The starting design was a 73-residue, three-helix minibinder set against a BLUF domain-containing protein from Hymenobacter.

Target: MHRILYLSRLAAPLPEAELQQLFTRAQVANLVLGVTGALFYSPGDFAQLLEGEQFVVEKLYLKIAADPRHTGVIKLADNATSTRDFASWAMAPLAVSGTAFQAVTAYLYPEEAPTTRPALAGTDALLYNLVRAATLPLLR

Starting design: MSVEELERRVRRYLAEMLRRGESSERQAKVVVLYLAWIAYERAARDPGSEAARRRARALRRIIEELVRELEAE

Predicted structure:
């Protein structure tokens, strides 16, 4: 069993109906390939987790990374796993708030510090503080 | 809590969320927990980096705090 988690961004915003068609097409393709996983999404941003046979998952990722409808494709995890966390789901859709999604993905992929801080409320403030604390291990 | 016990709890909260619709606040916590767990696994497998070891320790603390919050709900 193999897992790839990647981040991407739509090249241009899509109307809700077109976005749902994109999700549906991805679900059908995953089902045909025996791929399971999740899509974590907010307006304009995605992270997708792909689970399946290593060769299949790797080939699917390369197709997605080459697709011009996405920009900024960044691989966040690529590893063998002993479990299948989304076995009943060709693609589990999991909406995330834009501020929480940006904070978490910035922490998990610390290539660049964010230049602006997201607007915060409740759970987002807790998440922001946790992500900030975790990114400080580089301080002396 | 042991790493194995944390893993079991992370997977349990994920499975519960997928089986039923959670509130948006609880769903956000479980998503963050799962993504943090994936990042922890990656950092913990990098044997040659002190930075990776520091990240793994920080991520484990975050995971433990989120698990405690989810259990209190």
């Amino acid at each position: 069993m193999h897992r790839i988690l990647y981040l991407s961004r739509l090249a241009a915003p899509l109307p809700e109906a077109e976005l749902q068609q994109l999700f549906t097409r991805a679900q059908v393709a995953n089902l045909v390939l025996g791929v399971t996983g999740a899509l974590f999404y907010s307006p304009g941003d995605f992270a997708q987790l792909l689970e399946g046979e290593q060769f299949v998952v790797e080939k699917l990722y390369l197709k997605i990374a080459a697709d011009p409808r996405h920009t900024g494709v960044i691989k966040l995890a690529d590893n063998a796993t002993s479990t299948r966390d989304f076995a009943s789901w060709a693609m589990a859709p999991l909406a995330v708030s834009g501020t929480a999604f940006q904070a978490v993905t910035a922490y998990l992929y610390p290539e660049e510090a964010p230049t602006t801080r997201p607007a915060l409320a409740g759970t987002d403030a807790l998440l922001y503080n946790l992500v900030r604390a975790a990114t400080l291990p580089l301080l002396r | 809590m042991s790493v194995e016990e944390l893993e079991r709890r992370v997977r349990r909260y994920l499975a519960e969320m997928l089986r039923r619709g959670e509130s948006s606040e609880r769903q956000a916590k479980v998503v963050v927990l799962y993504l943090a767990w994936i990042a922890y696994e990656r950092a913990a497998r990098d044997p040659g980096s002190e930075a990776a070891r520091r990240r793994a320790r920080a991520l484990r603390r975050i995971i433990e705090e989120l698990v405690r919050e989810l259990e209190a709900e």

The binder's second helix lay across the target's strands, with Val31, Tyr34, Leu35 and Ile38 covering a patch formed by target Leu5, Phe40 and Leu49. Binder Glu41 paired with target Arg3. From the first helix, Arg11 formed a salt bridge with target Asp85, while Leu14 and Leu18 rested on target Phe86.

All structures and binding effects described here were computed, and none was tested by experiment. Each candidate was compared with the parent sequence, the best design up to that point.

## Candidate 1

With isoleucine in place of both Val10 and Val31, predicted binding surpassed that of the starting design. Val31 had met only target Phe40, whereas the larger isoleucine also reached Trp89 and Leu94, plausibly burying more hydrophobic surface. Position 10 made no lasting contact, although its contribution was not tested separately. Both substitutions were retained.

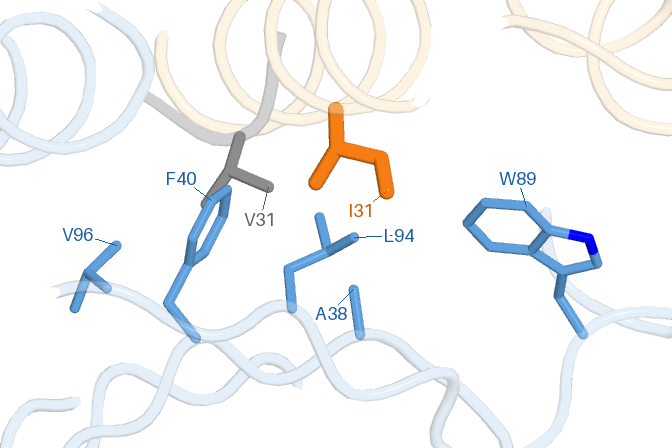
Isoleucine in place of Val31 near target Phe40, Trp89 and Leu94, with old side chains gray, new ones orange and target residues blue. Throughout, dashed lines are the polar contacts of just the one model drawn; the discussion ignores those that don't recur across predictions.

## Candidate 2

Carrying glutamate in place of Arg11, tryptophan in place of Tyr34, histidine in place of Leu35 and lysine in place of Arg42, the binder was predicted to bind far worse. No reliable pose emerged. Glutamate could not preserve the salt bridge to target Asp85, and histidine brought polarity to a hydrophobic patch; either might have contributed.

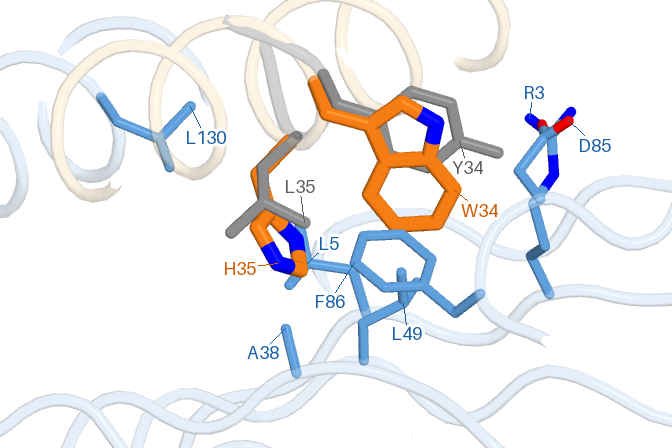
Tryptophan in place of Tyr34 and histidine in place of Leu35, overlaid on the parent pose near target Leu5, Leu49 and Asp85.

## Candidate 3

Phenylalanine in place of Leu35, with glutamine in place of Glu73, outperformed the parent sequence in the model. The ring kept leucine's contacts with target Leu5, Phe40, Leu49 and Leu130 and added Ala38. Since position 73 stayed clear of the target, fuller occupation of this pocket was the likelier explanation. Both were carried forward.

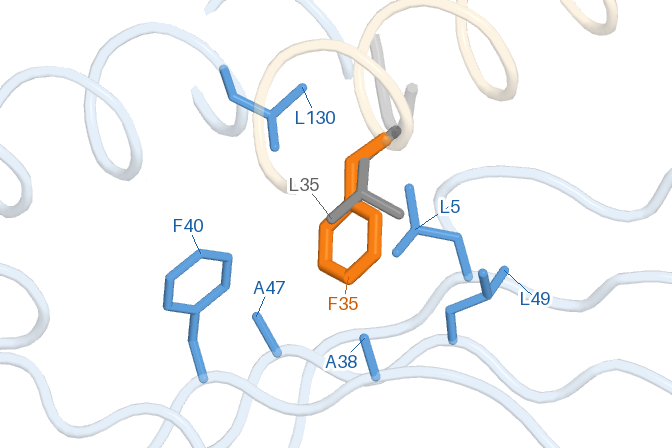
Phenylalanine in place of Leu35 among target Leu5, Ala38, Phe40, Leu49 and Leu130.

## Candidate 4

Introducing phenylalanine in place of Tyr13, valine in place of Ile31, isoleucine in place of Val32 and leucine in place of Ile62 improved the predicted grip. Ile32 added target Leu127 to its partners, and Leu62 added target Leu130, suggesting better coverage of the target's helix. Val31 gave up target Ala38 and Phe86 but kept Phe40, Trp89 and Leu94, so isoleucine was evidently dispensable there. Phe13 made no persistent contact. This candidate became the parent sequence.

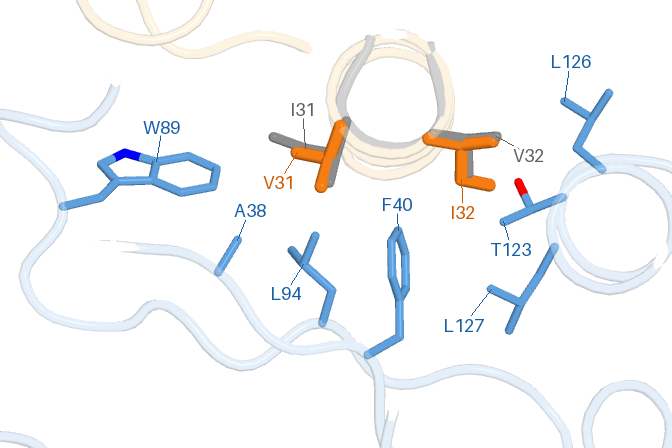
Valine in place of Ile31 and isoleucine in place of Val32 near target Phe40, Trp89 and Leu127.

## Candidate 5

With phenylalanine in place of Arg54 and lysine in place of Leu59, predicted binding trailed far behind the parent's. The binder shifted: Phe54 met target Thr123, and Lys59 hydrogen-bonded to target Tyr107. Leu59 had rested on target Ala133 and Ala134, a nonpolar surface that probably suited a charge poorly.

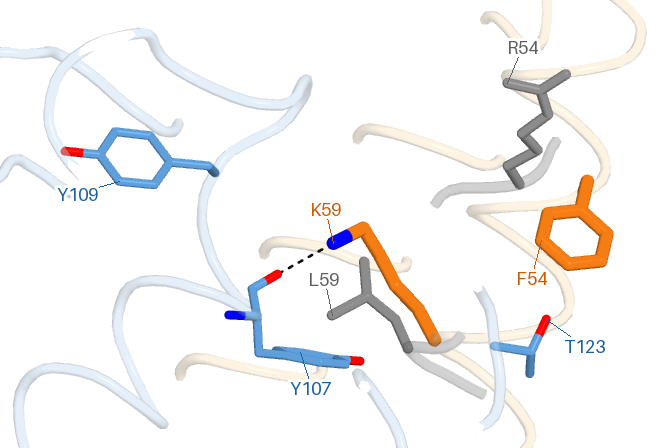
Phenylalanine in place of Arg54 and lysine in place of Leu59 near target Tyr107 and Thr123, with the parent overlaid on the new pose.

## Candidate 6

Given tryptophan in place of Phe35 and leucine in place of Ala39, the binder was expected to bind less well. Both larger side chains touched more of the target, with Trp35 adding Ala47 and Gln48. However, binder Ile38 and Arg45 lost their hydrogen bonds to target Asp78 and Asn79, suggesting that the bulk had nudged the helix away from that strand.

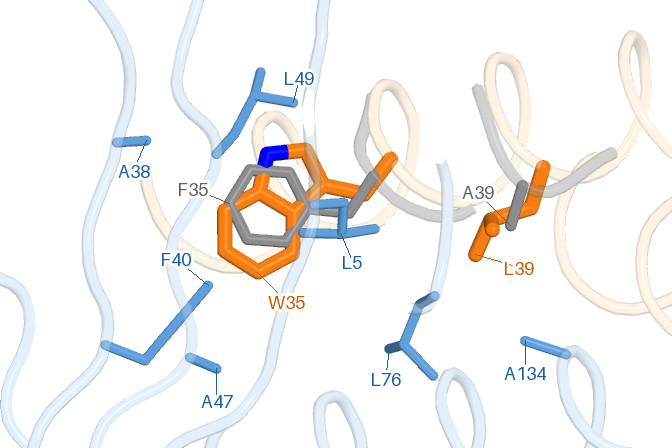
Tryptophan in place of Phe35 and leucine in place of Ala39 near target Leu5, Phe40 and Leu76.

## Candidate 7

Tryptophan in place of Arg42, with tyrosine in place of Arg55, underperformed the parent sequence in the model. Trp42 added contact with target Asp78, but binder Arg45 lost its hydrogen bond to target Asn79. Tyr55 bonded to the backbone of target Ala134, where arginine had bonded to Leu136. Flexible, charged side chains may have suited these edges better than rings.

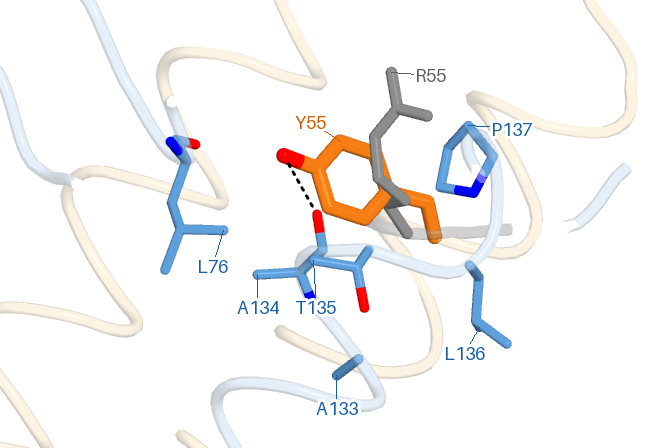
Tyrosine in place of Arg55 beside target Ala134, Leu136 and Pro137.

## Candidate 8

Introducing phenylalanine in place of Ile38, tryptophan in place of both Arg42 and Leu59, and tyrosine in place of Leu66 greatly loosened the predicted grip. The rings found new partners, but position 38 lost its backbone hydrogen bond to target Asn79, and binder Lys29 and Ile32 lost target Leu126 and Leu130, respectively. The combined bulk probably disturbed the fit.

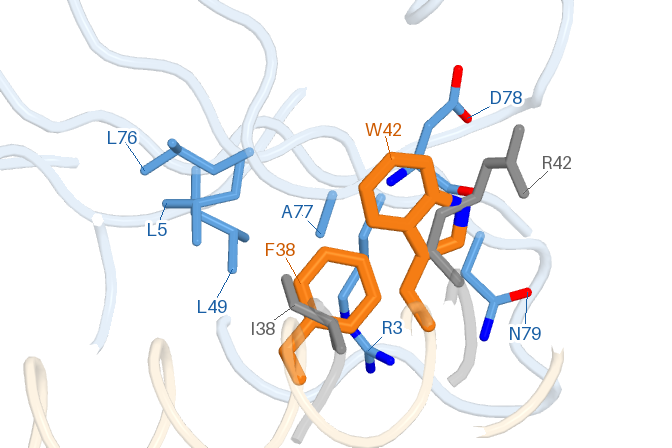
Phenylalanine in place of Ile38 and tryptophan in place of Arg42 near target Leu5, Ala77 and Asn79.

## Candidate 9

With histidine in place of Tyr34 and tryptophan in place of Ile38, predicted binding fell far short of the parent's. The model settled on no dependable arrangement. Tyr34 had hydrogen-bonded to target Arg3 and Asp85 while lying against Leu49 and Phe86. Histidine may have been too short for this role, or tryptophan too large beside it.

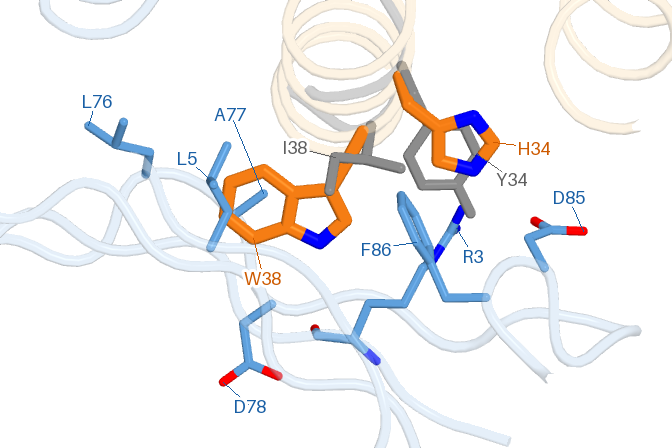
Histidine in place of Tyr34 and tryptophan in place of Ile38, overlaid on the parent pose near target Arg3 and Asp85.

## Candidate 10

Carrying tyrosine in place of Leu18, tryptophan in place of Tyr34, methionine in place of Ile38 and aspartate in place of Glu41, the binder was predicted to bind worse. Tyr18 and Met38 preserved the old contacts. Trp34 lost both of tyrosine's hydrogen bonds, and the shorter Asp41 exchanged the salt bridge with target Arg3 for a hydrogen bond to Asn79. These polar losses were the likely cost.

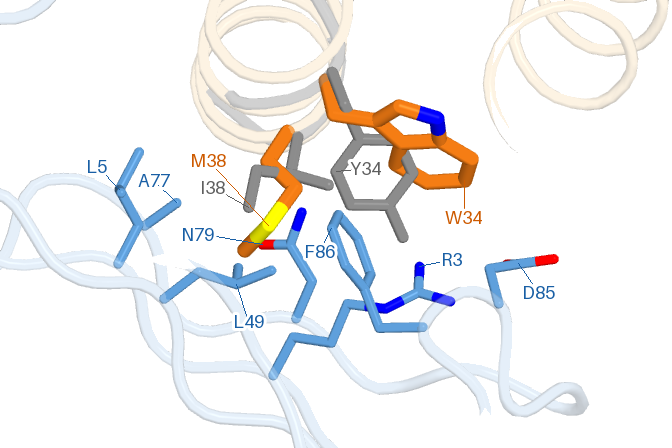
Tryptophan in place of Tyr34 and methionine in place of Ile38 near target Arg3, Leu49 and Asp85.

## Candidate 11

Lysine in place of both Arg42 and Arg45 roughly matched the parent sequence in the model and was not adopted. Lys42 kept target Ala77 but lost Asn79, and Lys45 lacked arginine's hydrogen bonds to target Asp78 and Asn79. Those bonds therefore seemed to contribute little, making their loss an incomplete explanation for candidates 6 and 7.

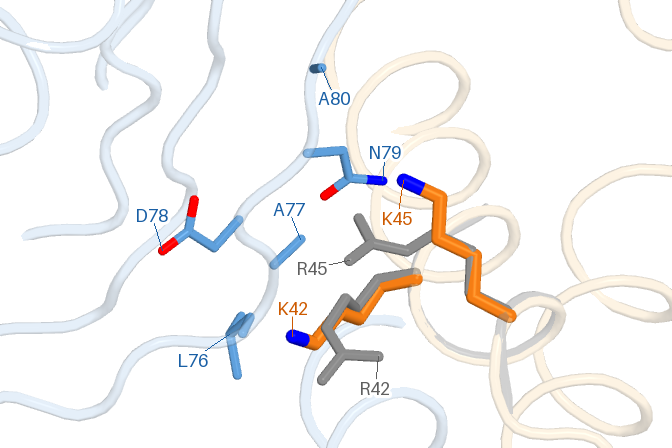
Lysine in place of Arg42 and Arg45 beside target Ala77, Asp78 and Asn79.

## Candidate 12

Introducing valine in place of Phe35 and lysine in place of Glu41 sharply weakened the predicted grip. No trustworthy pose was found. Valine probably underfilled the hydrophobic pocket, while lysine would have set a positive charge against target Arg3.

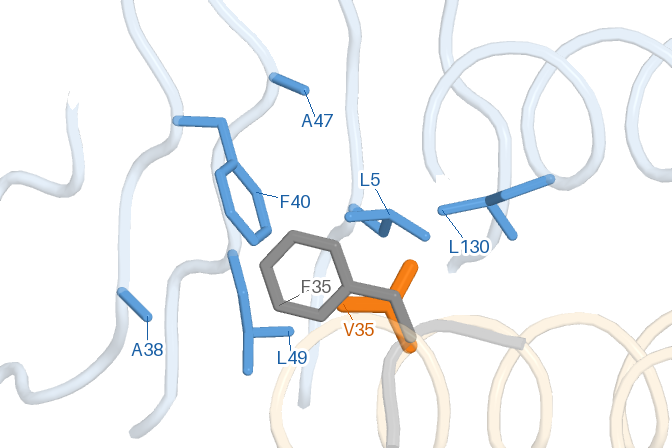
Valine in place of Phe35, overlaid on the parent pose near target Leu5, Phe40 and Leu49.

## Candidate 13

With glutamine in place of Glu25 and tryptophan in place of Phe35, predicted binding lagged far behind the parent's. The pose was uncertain. Glu25 had only grazed target Thr123, so suspicion fell on an oversized ring at 35. Yet candidate 6 had docked with the same tryptophan, and the contacts did not explain the difference.

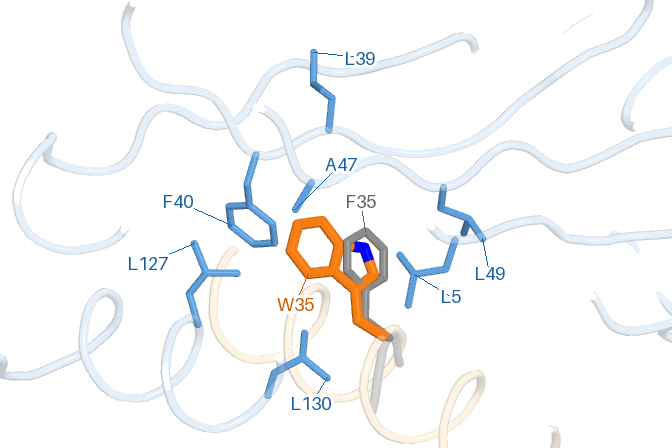
Tryptophan in place of Phe35, overlaid on the parent pose near target Leu5, Phe40 and Leu130.

## Candidate 14

Given leucine in place of Phe35, lysine in place of Glu41, tyrosine in place of Arg45 and arginine in place of Leu66, the binder was expected to bind much worse. It lacked a credible pose. Leu35 had been tolerated earlier, so likelier causes were the new positive charges, one facing target Arg3 and the other replacing a hydrophobic contact with target Leu126.

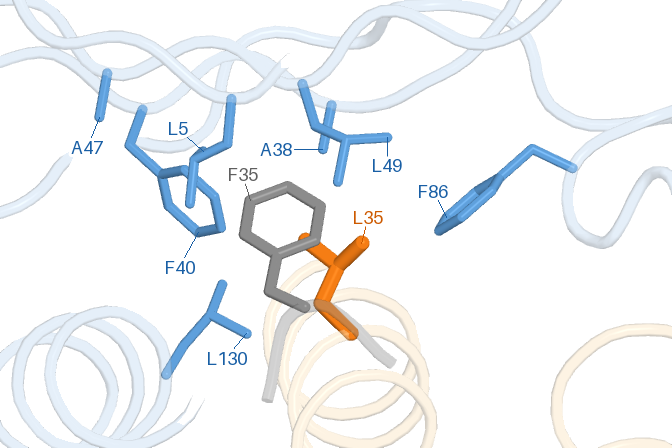
Leucine in place of Phe35 near target Leu5, Phe40 and Leu49.

## Candidate 15

Arginine in place of Gln27, with valine in place of Ile38, performed about as well as the parent sequence in the model and was not adopted. Position 27 had scarcely met the target. Val38 lost target Leu5 and the backbone bond to Asn79 but kept Arg3 and Leu49, apparently enough for this position.

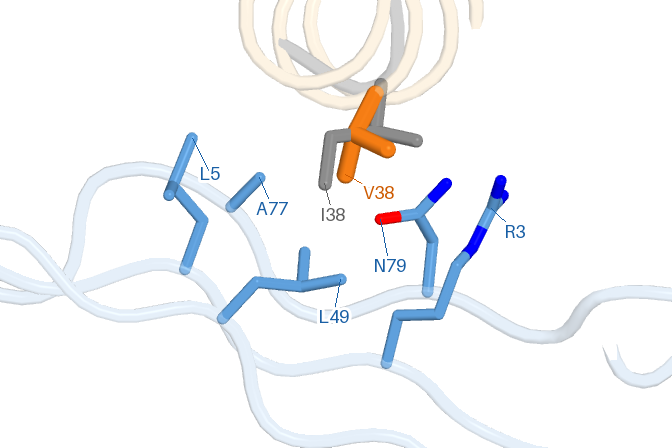
Valine in place of Ile38 near target Arg3, Leu5 and Leu49.

## Candidate 16

Introducing phenylalanine in place of Leu14, valine in place of Leu18, serine in place of Arg42 and alanine in place of Leu62 loosened the predicted grip. Phe14 kept its partners, and Ser42 hydrogen-bonded to target Asn79. However, Val18 no longer reached target Trp89, and Ala62 lost target Asn129 and Leu130. Shortening these flanking hydrophobic residues probably outweighed the new bond.

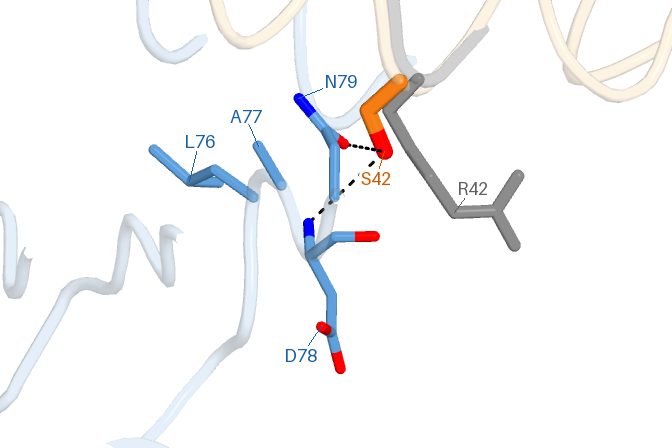
Serine in place of Arg42 beside target Ala77 and Asn79.

## Candidate 17

With aspartate in place of Leu14 and isoleucine in place of Phe35, predicted binding fell far below the parent's. No convincing complex formed in the model. Leu14 had lain against target Asp85 and Phe86, where an acid would probably be repelled, and branched isoleucine may have fitted the phenylalanine pocket poorly.

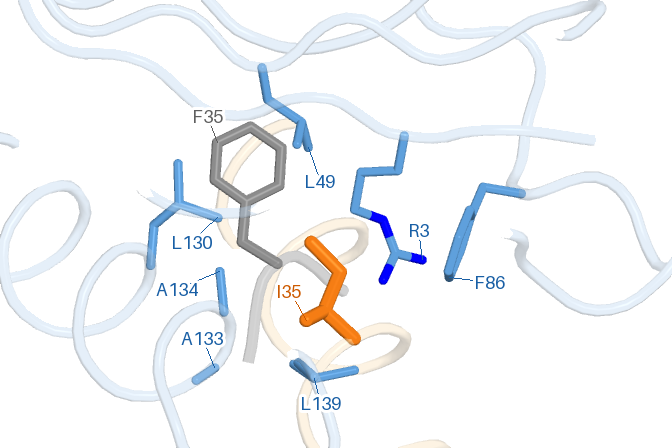
Isoleucine in place of Phe35 near target Leu49, Phe86 and Leu130.

## What the predictions favored

Candidate 4 was the best overall, with a confidently modeled interface and predicted binding far better than the starting design's. It differed from the start at Ile10, Phe13, Ile32, Phe35, Leu62 and Gln73.

Final design: MSVEELERRIRRFLAEMLRRGESSERQAKVVILYFAWIAYERAARDPGSEAARRRARALRRLIEELVRELEAQ

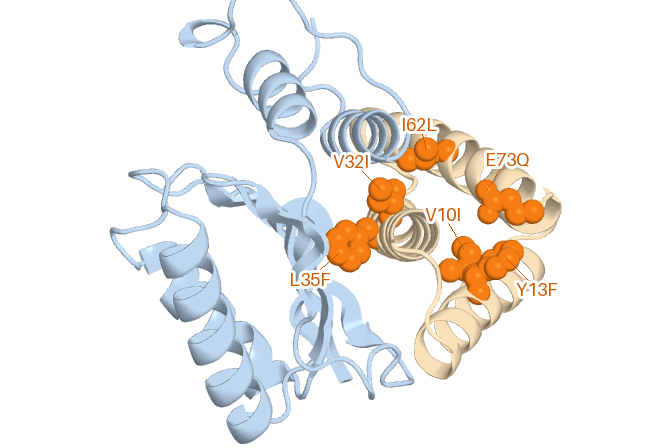
The final complex, with the target pale blue, the binder pale orange and side chains that differ from the start as orange spheres.

The predictions favored a hydrophobic center built on binder Phe35, among target Leu5, Ala38, Phe40, Leu49 and Leu130. Around it they favored aliphatic residues: valine or isoleucine at 31 and 38, isoleucine at 32, leucines at 14 and 18 toward the target's Phe86 and Trp89, and leucines at 59, 62 and 66 along its helix. The preferred polar partners for target Arg3 and Asp85 were Arg11, Tyr34 and Glu41, while lysine served as well as arginine at 42 and 45.

Although substitutions were always tested in groups, the pattern argued against charge on the hydrophobic contacts, a positive residue at 41, shortened flanking leucines, and tryptophan or β-branched residues at 35. Extra bulk often added contacts while lowering predicted binding.